The target was Immunity protein 8 from Rhodobacterales, or possibly one domain of it: MDEVTLVKTRLQAGIWEGELYVPDTATDLPEIEVTYLDQPVQGHTLTEDPERDGVWFFRFVVPSEMINDGVQTFLMTERETGRVLNSLSMIAGEGLSEDIRAEMDLLRQELDLLKRAFRRHCVETGSH

The starting binder was an antibody Fv, numbered sequentially along each chain: VH: EVTLKESGPALVKPTQTLTLTCTFSGFSLNSALVKVGWIRQPPGKALEWLANIGQNDKTAYNPSLKNRLTISKDTSKNQVVLTMTNMDPVDTATYYCARSLGGPFDVWGQGTMVTVSS VL: DIQMTQSPSSLSASVGDRVTITCLASEDIIKRFAWYQQKPGKAPKLLIYAASSLQSGVPSRFSGSGSGTDYTLTISSLQPEDFATYYCQQYFYKPRTFGGGTKVEIK

The two are predicted to dock like this:
Amino acid sequence: MDEVTLVKTRLQAGIWEGELYVPDTATDLPEIEVTYLDQPVQGHTLTEDPERDGVWFFRFVVPSEMINDGVQTFLMTERETGRVLNSLSMIAGEGLSEDIRAEMDLLRQELDLLKRAFRRHCVETGSH
Amino acid sequence: EVTLKESGPALVKPTQTLTLTCTFSGFSLNSALVKVGWIRQPPGKALEWLANIGQNDKTAYNPSLKNRLTISKDTSKNQVVLTMTNMDPVDTATYYCARSLGGPFDVWGQGTMVTVSS
Amino acid sequence: DIQMTQSPSSLSASVGDRVTITCLASEDIIKRFAWYQQKPGKAPKLLIYAASSLQSGVPSRFSGSGSGTDYTLTISSLQPEDFATYYCQQYFYKPRTFGGGTKVEIK
């Protein structure tokens, strides 16, 4: 039933914060890794919530040298299982935002064309 | 085998400080999820949580009693110590120590009855 | 503090009866909830944790259910050794709080 979950609470000033919910069945505190392009990123912390049992405040500082033009995605994973608990995607640079929008628009156009072709195929053959 | 045993005075006068010791065996407080807690039960009444202590001397206290409670540990002796100041006859209860392993209290001591009277 | 309202406060039952005890939490405690059994002069014994998980060594006639604020302990066929007082507990918010208890007596 219960598994480790990490819920984002805030991103501000380069600091990503979340709440880690540790299940009742856990015997050890799970180890969380933060990675960028499969490389470890240092500097995250876990602090036990003084008010709620099984809840830990997770804090991760985005390294300034990893903020570049384009999309940067950080993964928060449970070390033992490799399961992705959460992620942070950051988009920097004006040109990138337009590039992503253009690509999405193109993909939507291609999908629309495929849908129309498929519907016409189904009507012409009587297929369901 | 996991065990816990409470020790301390059976009788305390009003205004005095109660000191209780929990001696445990079969586990250590070196894991982030393991805690030892104190719970009391007045005669014929419900259980009341007092305090927990865990790894790196992390403590938590019942807010209604926080000004009166101190919990500490001596890892070399496998002991957890609770002190409670300014005892009053309403604090008469059986006092238990118990282990928490990431959740509820799964192993309890036998309890020690503390009577507060003149 | 989270209020745990346990009902009934007492009940009488015969060996073989199905017994149901309920506990209401004043806020959602996300199944961080336990049942304890206590016999006179003895420490409480953990029966159920995580609302429905059976503690090791506890007979399968005990079961727990519930979520959110509503929780239930069921004894499917009461045995002579089950005559005791039962306490619920939430362990999500501090302070950890207990219900008032349900005394199960022989009829």
């Amino acid at each position: 039933m219960d598994e480790v979950t990490l819920v984002k609470t805030r991103l501000q000033a380069g600091i990503w914060e979340g709440e880690l919910y540790v299940p009742d069945t856990a015997t050890d505190l799970p180890e969380i890794e933060v990675t960028y392009l499969d490389q470890p990123v240092q500097g995250h912390t876990l602090t036990e919530d003084p008010e709620r049992d099984g809840v830990w405040f997770f804090r991760f500082v985005v390294p300034s040298e990893m903020i570049n033009d384009g999309v940067q995605t950080f993964l928060m994973t449970e070390r033992e299982t490799g399961r992705v608990l959460n992620s942070l995607s950051m988009i920097a640079g004006e040109g990138l935002s337009e590039d992503i929008r253009a690509e999405m628009d193109l993909l939507r156009q291609e999908l629309d064309l495929l849908k129309r072709a498929f519907r016409r195929h189904c009507v012409e053959t009587g297929s369901h | 085998e996991v065990t816990l045993k409470e020790s301390g005075p059976a009788l305390v006068k009003p205004t005095q400080t109660l000191t209780l010791t929990c001696t445990f065996s079969g586990f250590s407080l070196n894991s982030a999820l393991v805690k030892v807690g104190w719970i009391r039960q007045p005669p014929g009444k419900a259980l009341e949580w007092l305090a927990n202590i865990g790894q790196n001397d992390k403590t938590a206290y019942n807010p209604s009693l926080k000004n009166r409670l101190t919990i500490s540990k001596d890892t070399s002796k496998n002991q957890v110590v609770l002190t409670m100041t300014n005892m009053d006859p309403v604090d008469t209860a059986t006092y238990y120590c118990a282990r928490s392993l990431g959740g509820p209290f799964d192993v309890w001591g036998q309890g020690t009855m503390v009577t507060v009277s003149s | 503090d989270i209020q745990m309202t346990q009902s009934p406060s007492s009940l009488s039952a015969s060996v073989g009866d199905r017994v149901t005890i309920t506990c209401l939490a004043s806020e959602d405690i996300i199944k961080r909830f336990a049942w304890y059994q206590q016999k006179p002069g003895k420490a409480p014994k953990l029966l159920i944790y995580a609302a429905s998980s059976l503690q090791s060594g506890v007979p399968s006639r005990f079961s727990g259910s519930g979520s959110g604020t509503d929780y239930t302990l069921t004894i499917s066929s009461l045995q002579p050794e089950d005559f005791a007082t039962y306490y619920c507990q939430q362990y999500f918010y501090k302070p950890r709080t207990f219900g008032g208890g349900t005394k199960v007596e022989i009829k």

All structures and binding effects here were model predictions, and experiments might show otherwise.

Step 1 put asparagine in place of heavy Gly102, in CDR-H3, which likely made the binder tighter than the starting design. Glycine had only grazed target Asp24. Asparagine rested against that residue and hydrogen-bonded to the backbone of target Pro23 and Asp24, so its amide appeared to suit the exposed main chain of this loop. Light Arg32 also gained contacts with target Asp24 and Asp53, while light Ile30 left target Tyr21. This variant became the running best.

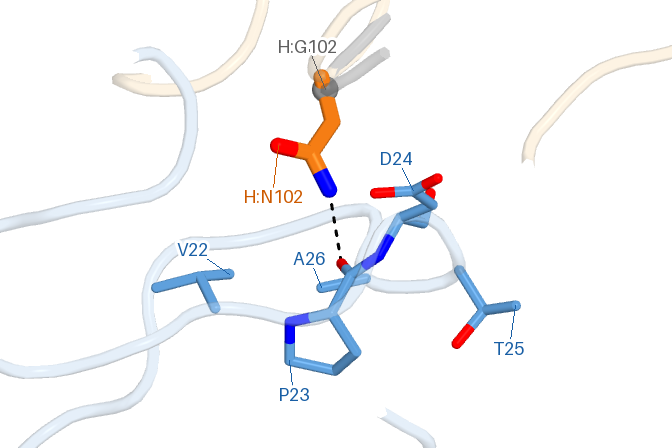
Asparagine (orange) in place of heavy Gly102 (gray), with target Val22 through Ala26 in blue. In every panel, a dashed line is a polar contact in that particular model; only those that persist from model to model count as bonds in the text.

In step 2, serine in place of light Arg32, in CDR-L1, was a large predicted setback for binding. Arginine had lain against two target loops at once, forming a salt bridge with Asp24 and a hydrogen bond to the backbone of Asp53. The serine variant could not be placed reliably on the target. A short, neutral side chain presumably lacked both the reach and the charge for this acidic site, and the replacement was dropped.

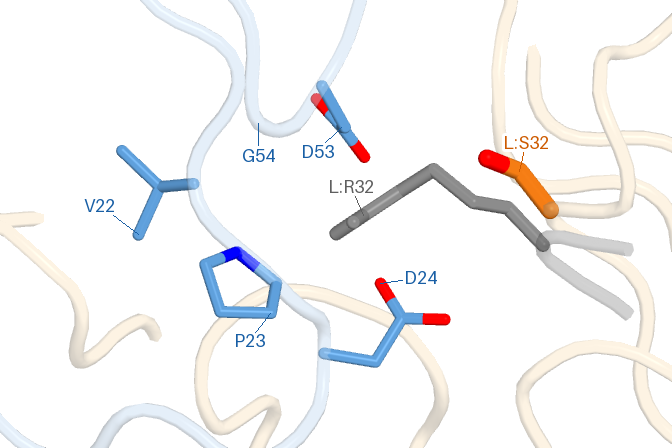
Serine in place of light Arg32, near target Asp24 and Asp53.

Step 3 put histidine in place of both light Arg32 and light Arg96. The predicted outcome was a large loss of affinity. Light Arg96, in CDR-L3, had formed a salt bridge with target Asp53, alongside the one between light Arg32 and target Asp24. No dependable complex emerged. Histidine, shorter and mostly uncharged at neutral pH, probably could not sustain those bridges, although the cost at position 96 was not tested separately. Both arginines stayed.

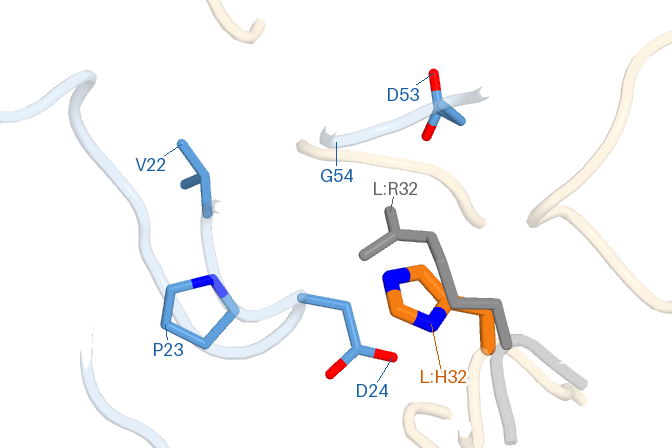
Histidine in place of light Arg32, near target Asp24 and Asp53.

In step 4, the computed affinity with serine in place of light Arg32 and valine in place of light Tyr93 trailed that of the running best by a wide margin. The tyrosine, in CDR-L3, had leaned on target Arg52, and the variant had no well-defined binding position. Serine alone had already been very costly, so this step showed little about valine except that it offered no rescue. Neither replacement was kept.

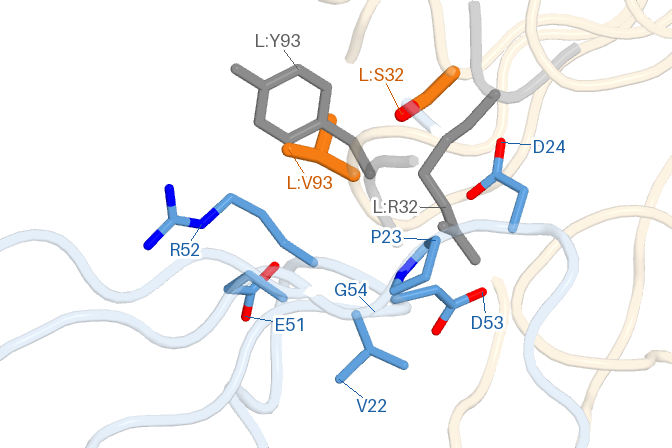
Serine in place of light Arg32 and valine in place of light Tyr93, with target Asp24, Arg52 and Asp53.

Step 5 put tryptophan in place of light Phe92, in CDR-L3, which likely left the binder neither tighter nor looser than the running best. Both rings sat against target Arg52 and Val55, and both residues made the same main-chain hydrogen bond with target Asp53. Neighbouring light Tyr93 picked up a contact with target Glu51. The site seemed to accept a larger aromatic group without rewarding it, and phenylalanine was retained.

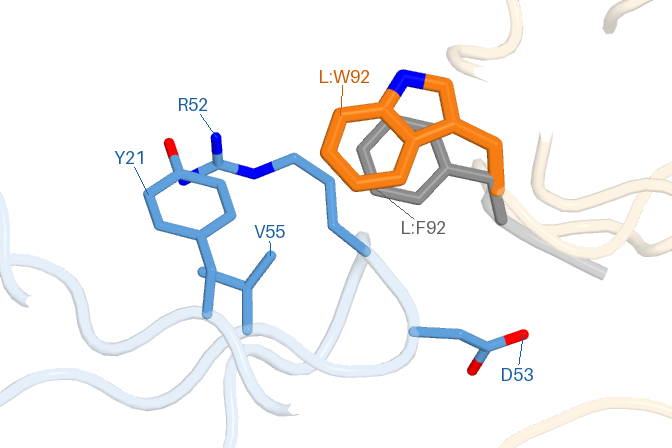
Tryptophan in place of light Phe92, with target Arg52, Asp53 and Val55.

Introduced together in step 6, histidine in place of heavy Lys35 and threonine in place of light Arg32 were a severe setback for modelled binding. The lysine, in CDR-H1, had paired with target Glu48, so the step removed the positive partners of two salt bridges. The variant's position on the target was uncertain. Losing light Arg32 could have been enough to explain the result, which left the lysine's share unknown. The running best was unchanged.

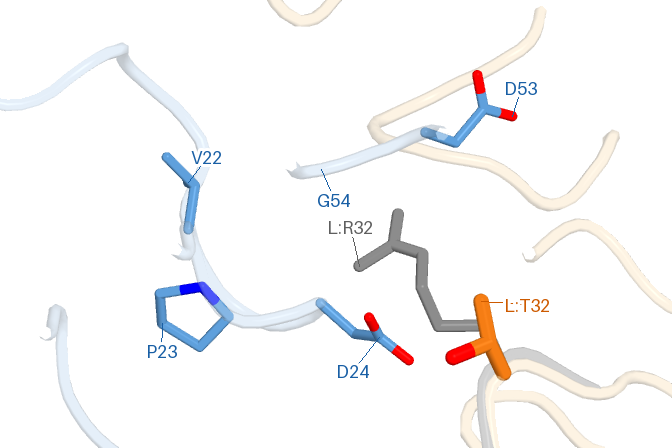
Threonine in place of light Arg32, overlaid on the earlier design's pose beside target Asp24 and Asp53.

Step 7 put lysine in place of light Ala50, in CDR-L2, and arginine in place of light Phe92. The prediction was a loss of affinity. Lysine kept alanine's contact with target Asp24 and added a salt bridge to target Asp2. Arginine preserved the main-chain bond with target Asp53, but gave up target Val55 and brought a positive charge against target Arg52.

Elsewhere, target Asp24 lost its salt bridge to light Arg32 and its hydrogen bond to heavy Asn102. Charge repulsion, the disturbance around Asp24, or both may have outweighed the gains, which included a bridge from light Lys94 to target Glu48. The pair was set aside.

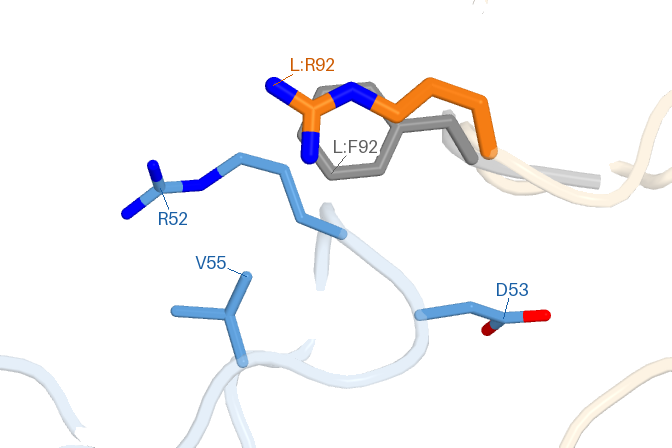
Arginine in place of light Phe92, with target Arg52, Asp53 and Val55.

In step 8, the affinity expected from arginine in place of both heavy Asn102 and light Lys94 fell far below that of the running best. Asparagine had bonded to the target backbone at Pro23 and Asp24. The lysine, in CDR-L3, had made a salt bridge with target Asp53 and a main-chain bond with target Glu51. No trustworthy arrangement was found for the variant. Arginine's bulk may have been hard to fit at either site, even against an acidic surface. Neither replacement went forward.

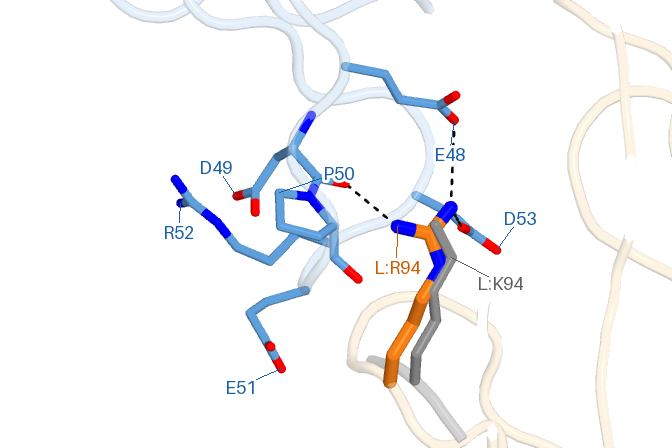
Arginine in place of light Lys94, with target Glu48 through Asp53.

Step 9 put threonine in place of heavy Asn102 and serine in place of heavy Asp106, both in CDR-H3, which likely made the binder tighter than the running best. Threonine nestled against target Pro23 and Asp24 without asparagine's hydrogen bonds. Light Lys94 gained a salt bridge to target Glu48, a bond to the backbone of Asp49 and contact with Glu51, while light Arg32 and Ala50 lost some packing.

Heavy position 106 made no lasting contact with the target before or after. Removing its negative charge might have eased the approach to an acidic partner, but neither replacement could be credited alone. Both entered the running best.

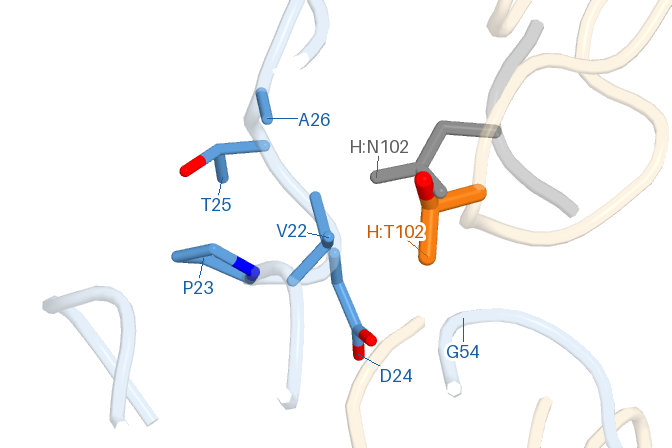
Threonine in place of heavy Asn102, near target Pro23 and Asp24.

In step 10, tryptophan in place of heavy Leu33 and tyrosine in place of heavy Leu101 were a major predicted setback for binding. Leu33, in CDR-H1, had fitted among target Val22, Ala26, Thr27, Asp28, Leu29 and Trp56, whereas Leu101, in CDR-H3, had met only target Thr27. The variant yielded no convincing complex. Crowding at the more enclosed position 33 was a plausible cause, though this step did not separate the two. Both leucines remained in the running best.

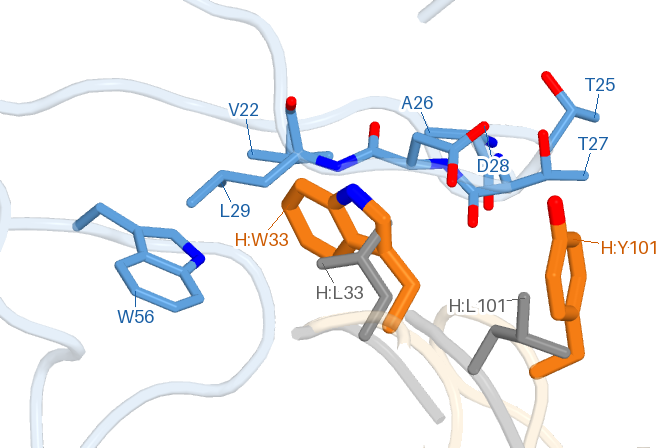
Tryptophan in place of heavy Leu33 and tyrosine in place of heavy Leu101, overlaid on the earlier design's pose with target Thr27, Leu29 and Trp56.

Step 11 put tyrosine in place of heavy Leu101 and asparagine in place of heavy Thr102. The computed outcome was a gain of affinity. Tyrosine lay against target Thr27 as leucine had, and asparagine touched target Val22 and hydrogen-bonded to the backbone of Val22 and Pro23. New bonds also ran from heavy Ser31 and Gly103 to the target backbone at Thr27 and Asp24, respectively.

This broader hold on the loop apparently outweighed several losses, among them the bridge from heavy Lys35 to target Glu48. The pair joined the running best, and the tolerance of tyrosine here pointed to tryptophan as the likelier problem in step 10.

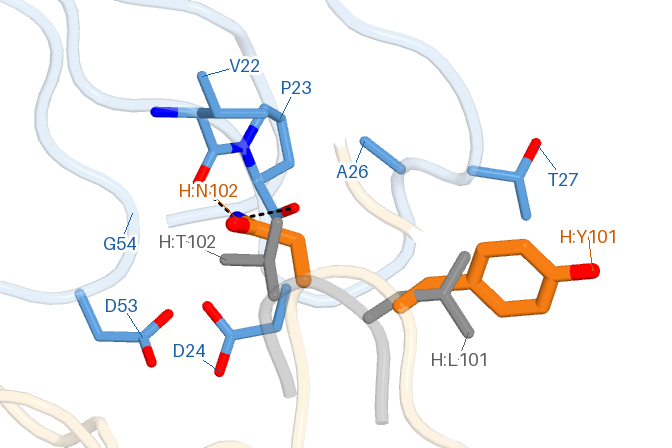
Asparagine in place of heavy Thr102 and tyrosine in place of heavy Leu101, with target Val22, Pro23, Asp24 and Thr27.

In step 12, the modelled affinity with asparagine in place of light Tyr49 and arginine in place of light Tyr93 trailed that of the running best. Tyr49, a framework residue, had rested on target Thr25, while the smaller asparagine merely brushed target Asp24. Arginine still met target Arg52, but now set like charges side by side. Light-chain packing against target Tyr21, Glu51 and Val55 also diminished. Lost surface contact and repulsion could each have contributed, and both tyrosines were kept.

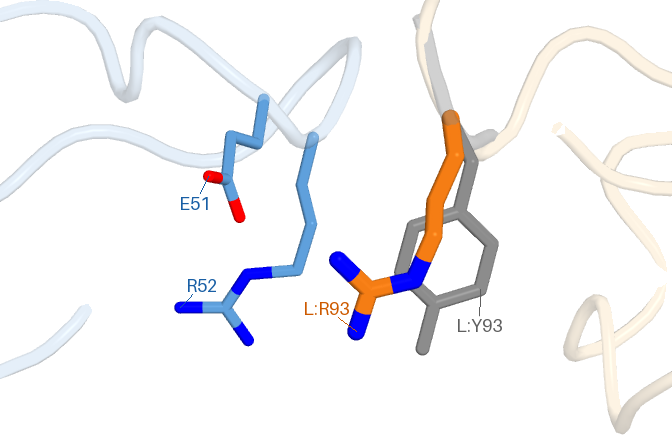
Arginine in place of light Tyr93, with target Glu51 and Arg52.

Step 13 put alanine in place of heavy Leu33 and arginine in place of light Lys31, which likely made the binder far looser than the running best. The leucine had covered target Ala26 through Leu29 and Trp56, while the lysine, in CDR-L1, had scarcely reached target Asp24. The variant's binding position could not be resolved. Trimming the leucine to a methyl group seemed the more probable cause, given how much surface it had filled. Both replacements were discarded.

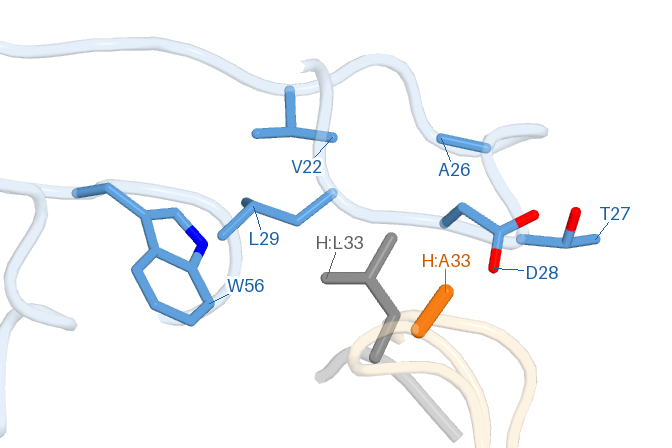
Alanine in place of heavy Leu33, overlaid on the earlier design's pose with target Ala26 through Leu29 and Trp56.

Introduced in step 14, glutamine in place of heavy Tyr101 and lysine in place of light Tyr91 were a large setback for predicted binding. Glutamine stayed against target Thr27 and added a bond to its backbone. Light Tyr91, in CDR-L3, had both pressed on and hydrogen-bonded to target Asp24, but lysine only skimmed target Asp24 and Asp53 despite its complementary charge.

Heavy Ser31 and Gly103 also lost their bonds to the target backbone, and salt bridges regained by heavy Lys35 and light Lys94 did not compensate. The contacts suggested light Tyr91 as the greater loss, without isolating it. The running best stood.

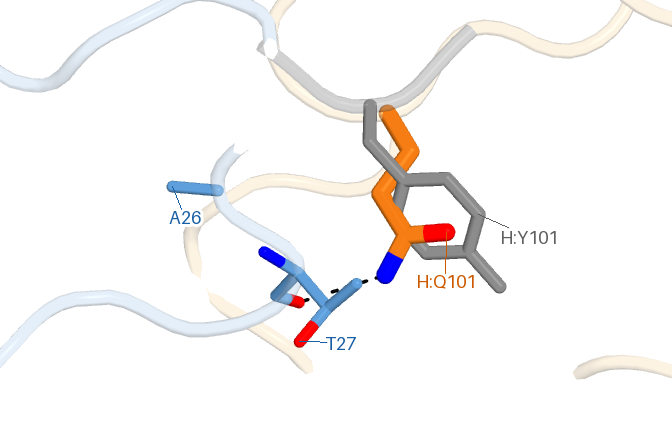
Glutamine in place of heavy Tyr101, with target Ala26 and Thr27.

Step 15 put leucine in place of light Arg32. The predicted outcome was a steep loss of affinity. In the running best, arginine formed salt bridges with both target Asp24 and Asp53 and bonded to the backbone of Asp53. With leucine, no reliable complex was obtained. Taken with the serine result, this suggested that the site needed arginine's charge and reach, for which nonpolar bulk was no substitute. Arginine stayed.

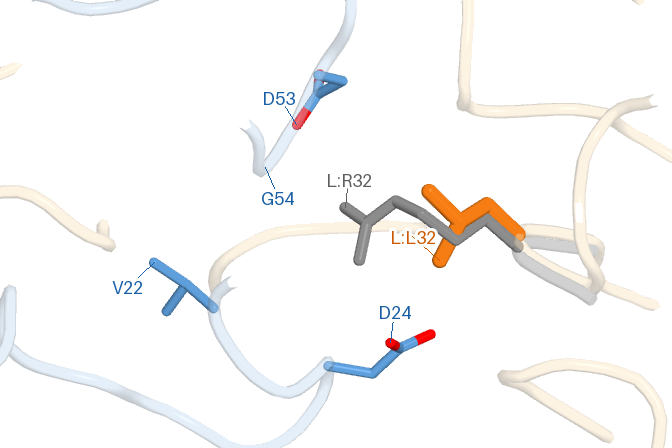
Leucine in place of light Arg32, overlaid on the earlier design's pose beside target Asp24 and Asp53.

The best design of the series was the one from step 11: VH: EVTLKESGPALVKPTQTLTLTCTFSGFSLNSALVKVGWIRQPPGKALEWLANIGQNDKTAYNPSLKNRLTISKDTSKNQVVLTMTNMDPVDTATYYCARSYNGPFSVWGQGTMVTVSS VL: DIQMTQSPSSLSASVGDRVTITCLASEDIIKRFAWYQQKPGKAPKLLIYAASSLQSGVPSRFSGSGSGTDYTLTISSLQPEDFATYYCQQYFYKPRTFGGGTKVEIK

It carried tyrosine in place of heavy Leu101, asparagine in place of heavy Gly102 and serine in place of heavy Asp106, with the light chain unchanged. It was predicted to bind far better than the start, and its interface was modelled with confidence.

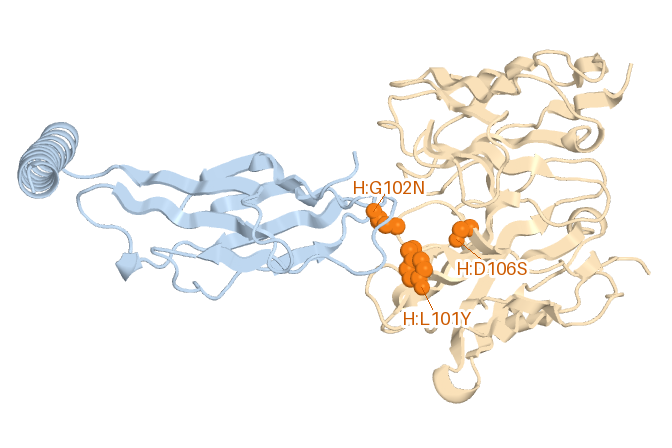
The final complex, with the target in pale blue, the binder in pale orange and the side chains that differ from the start as orange spheres.

Overall, the predictions favored well-placed positive charges against the target's two acidic loops. The clearest case was light Arg32, between target Asp24 and Asp53, since every variant lacking it fared far worse. Light Arg96 and Lys94 supported it by pairing with target Asp53 and Glu48. Along the target backbone from Val22 to Asp24, the predictions favored a compact polar residue at heavy position 102. Asparagine outranked glycine there, and threonine also appeared in an improved variant.

Around these polar contacts, mostly on the evidence of paired replacements, they favored leucine at heavy position 33 against target Leu29 and Trp56, and tyrosines at light positions 91, 49 and 93 against target Asp24, Thr25 and Arg52, respectively. Either phenylalanine or tryptophan served at light position 92. Heavy Tyr101 and Ser106 accompanied gains but were never tested alone. The predictions argued against much larger or smaller residues at heavy position 33, positive charges beside target Arg52, and trading a well-fitted side chain for lysine or arginine simply because the target was acidic.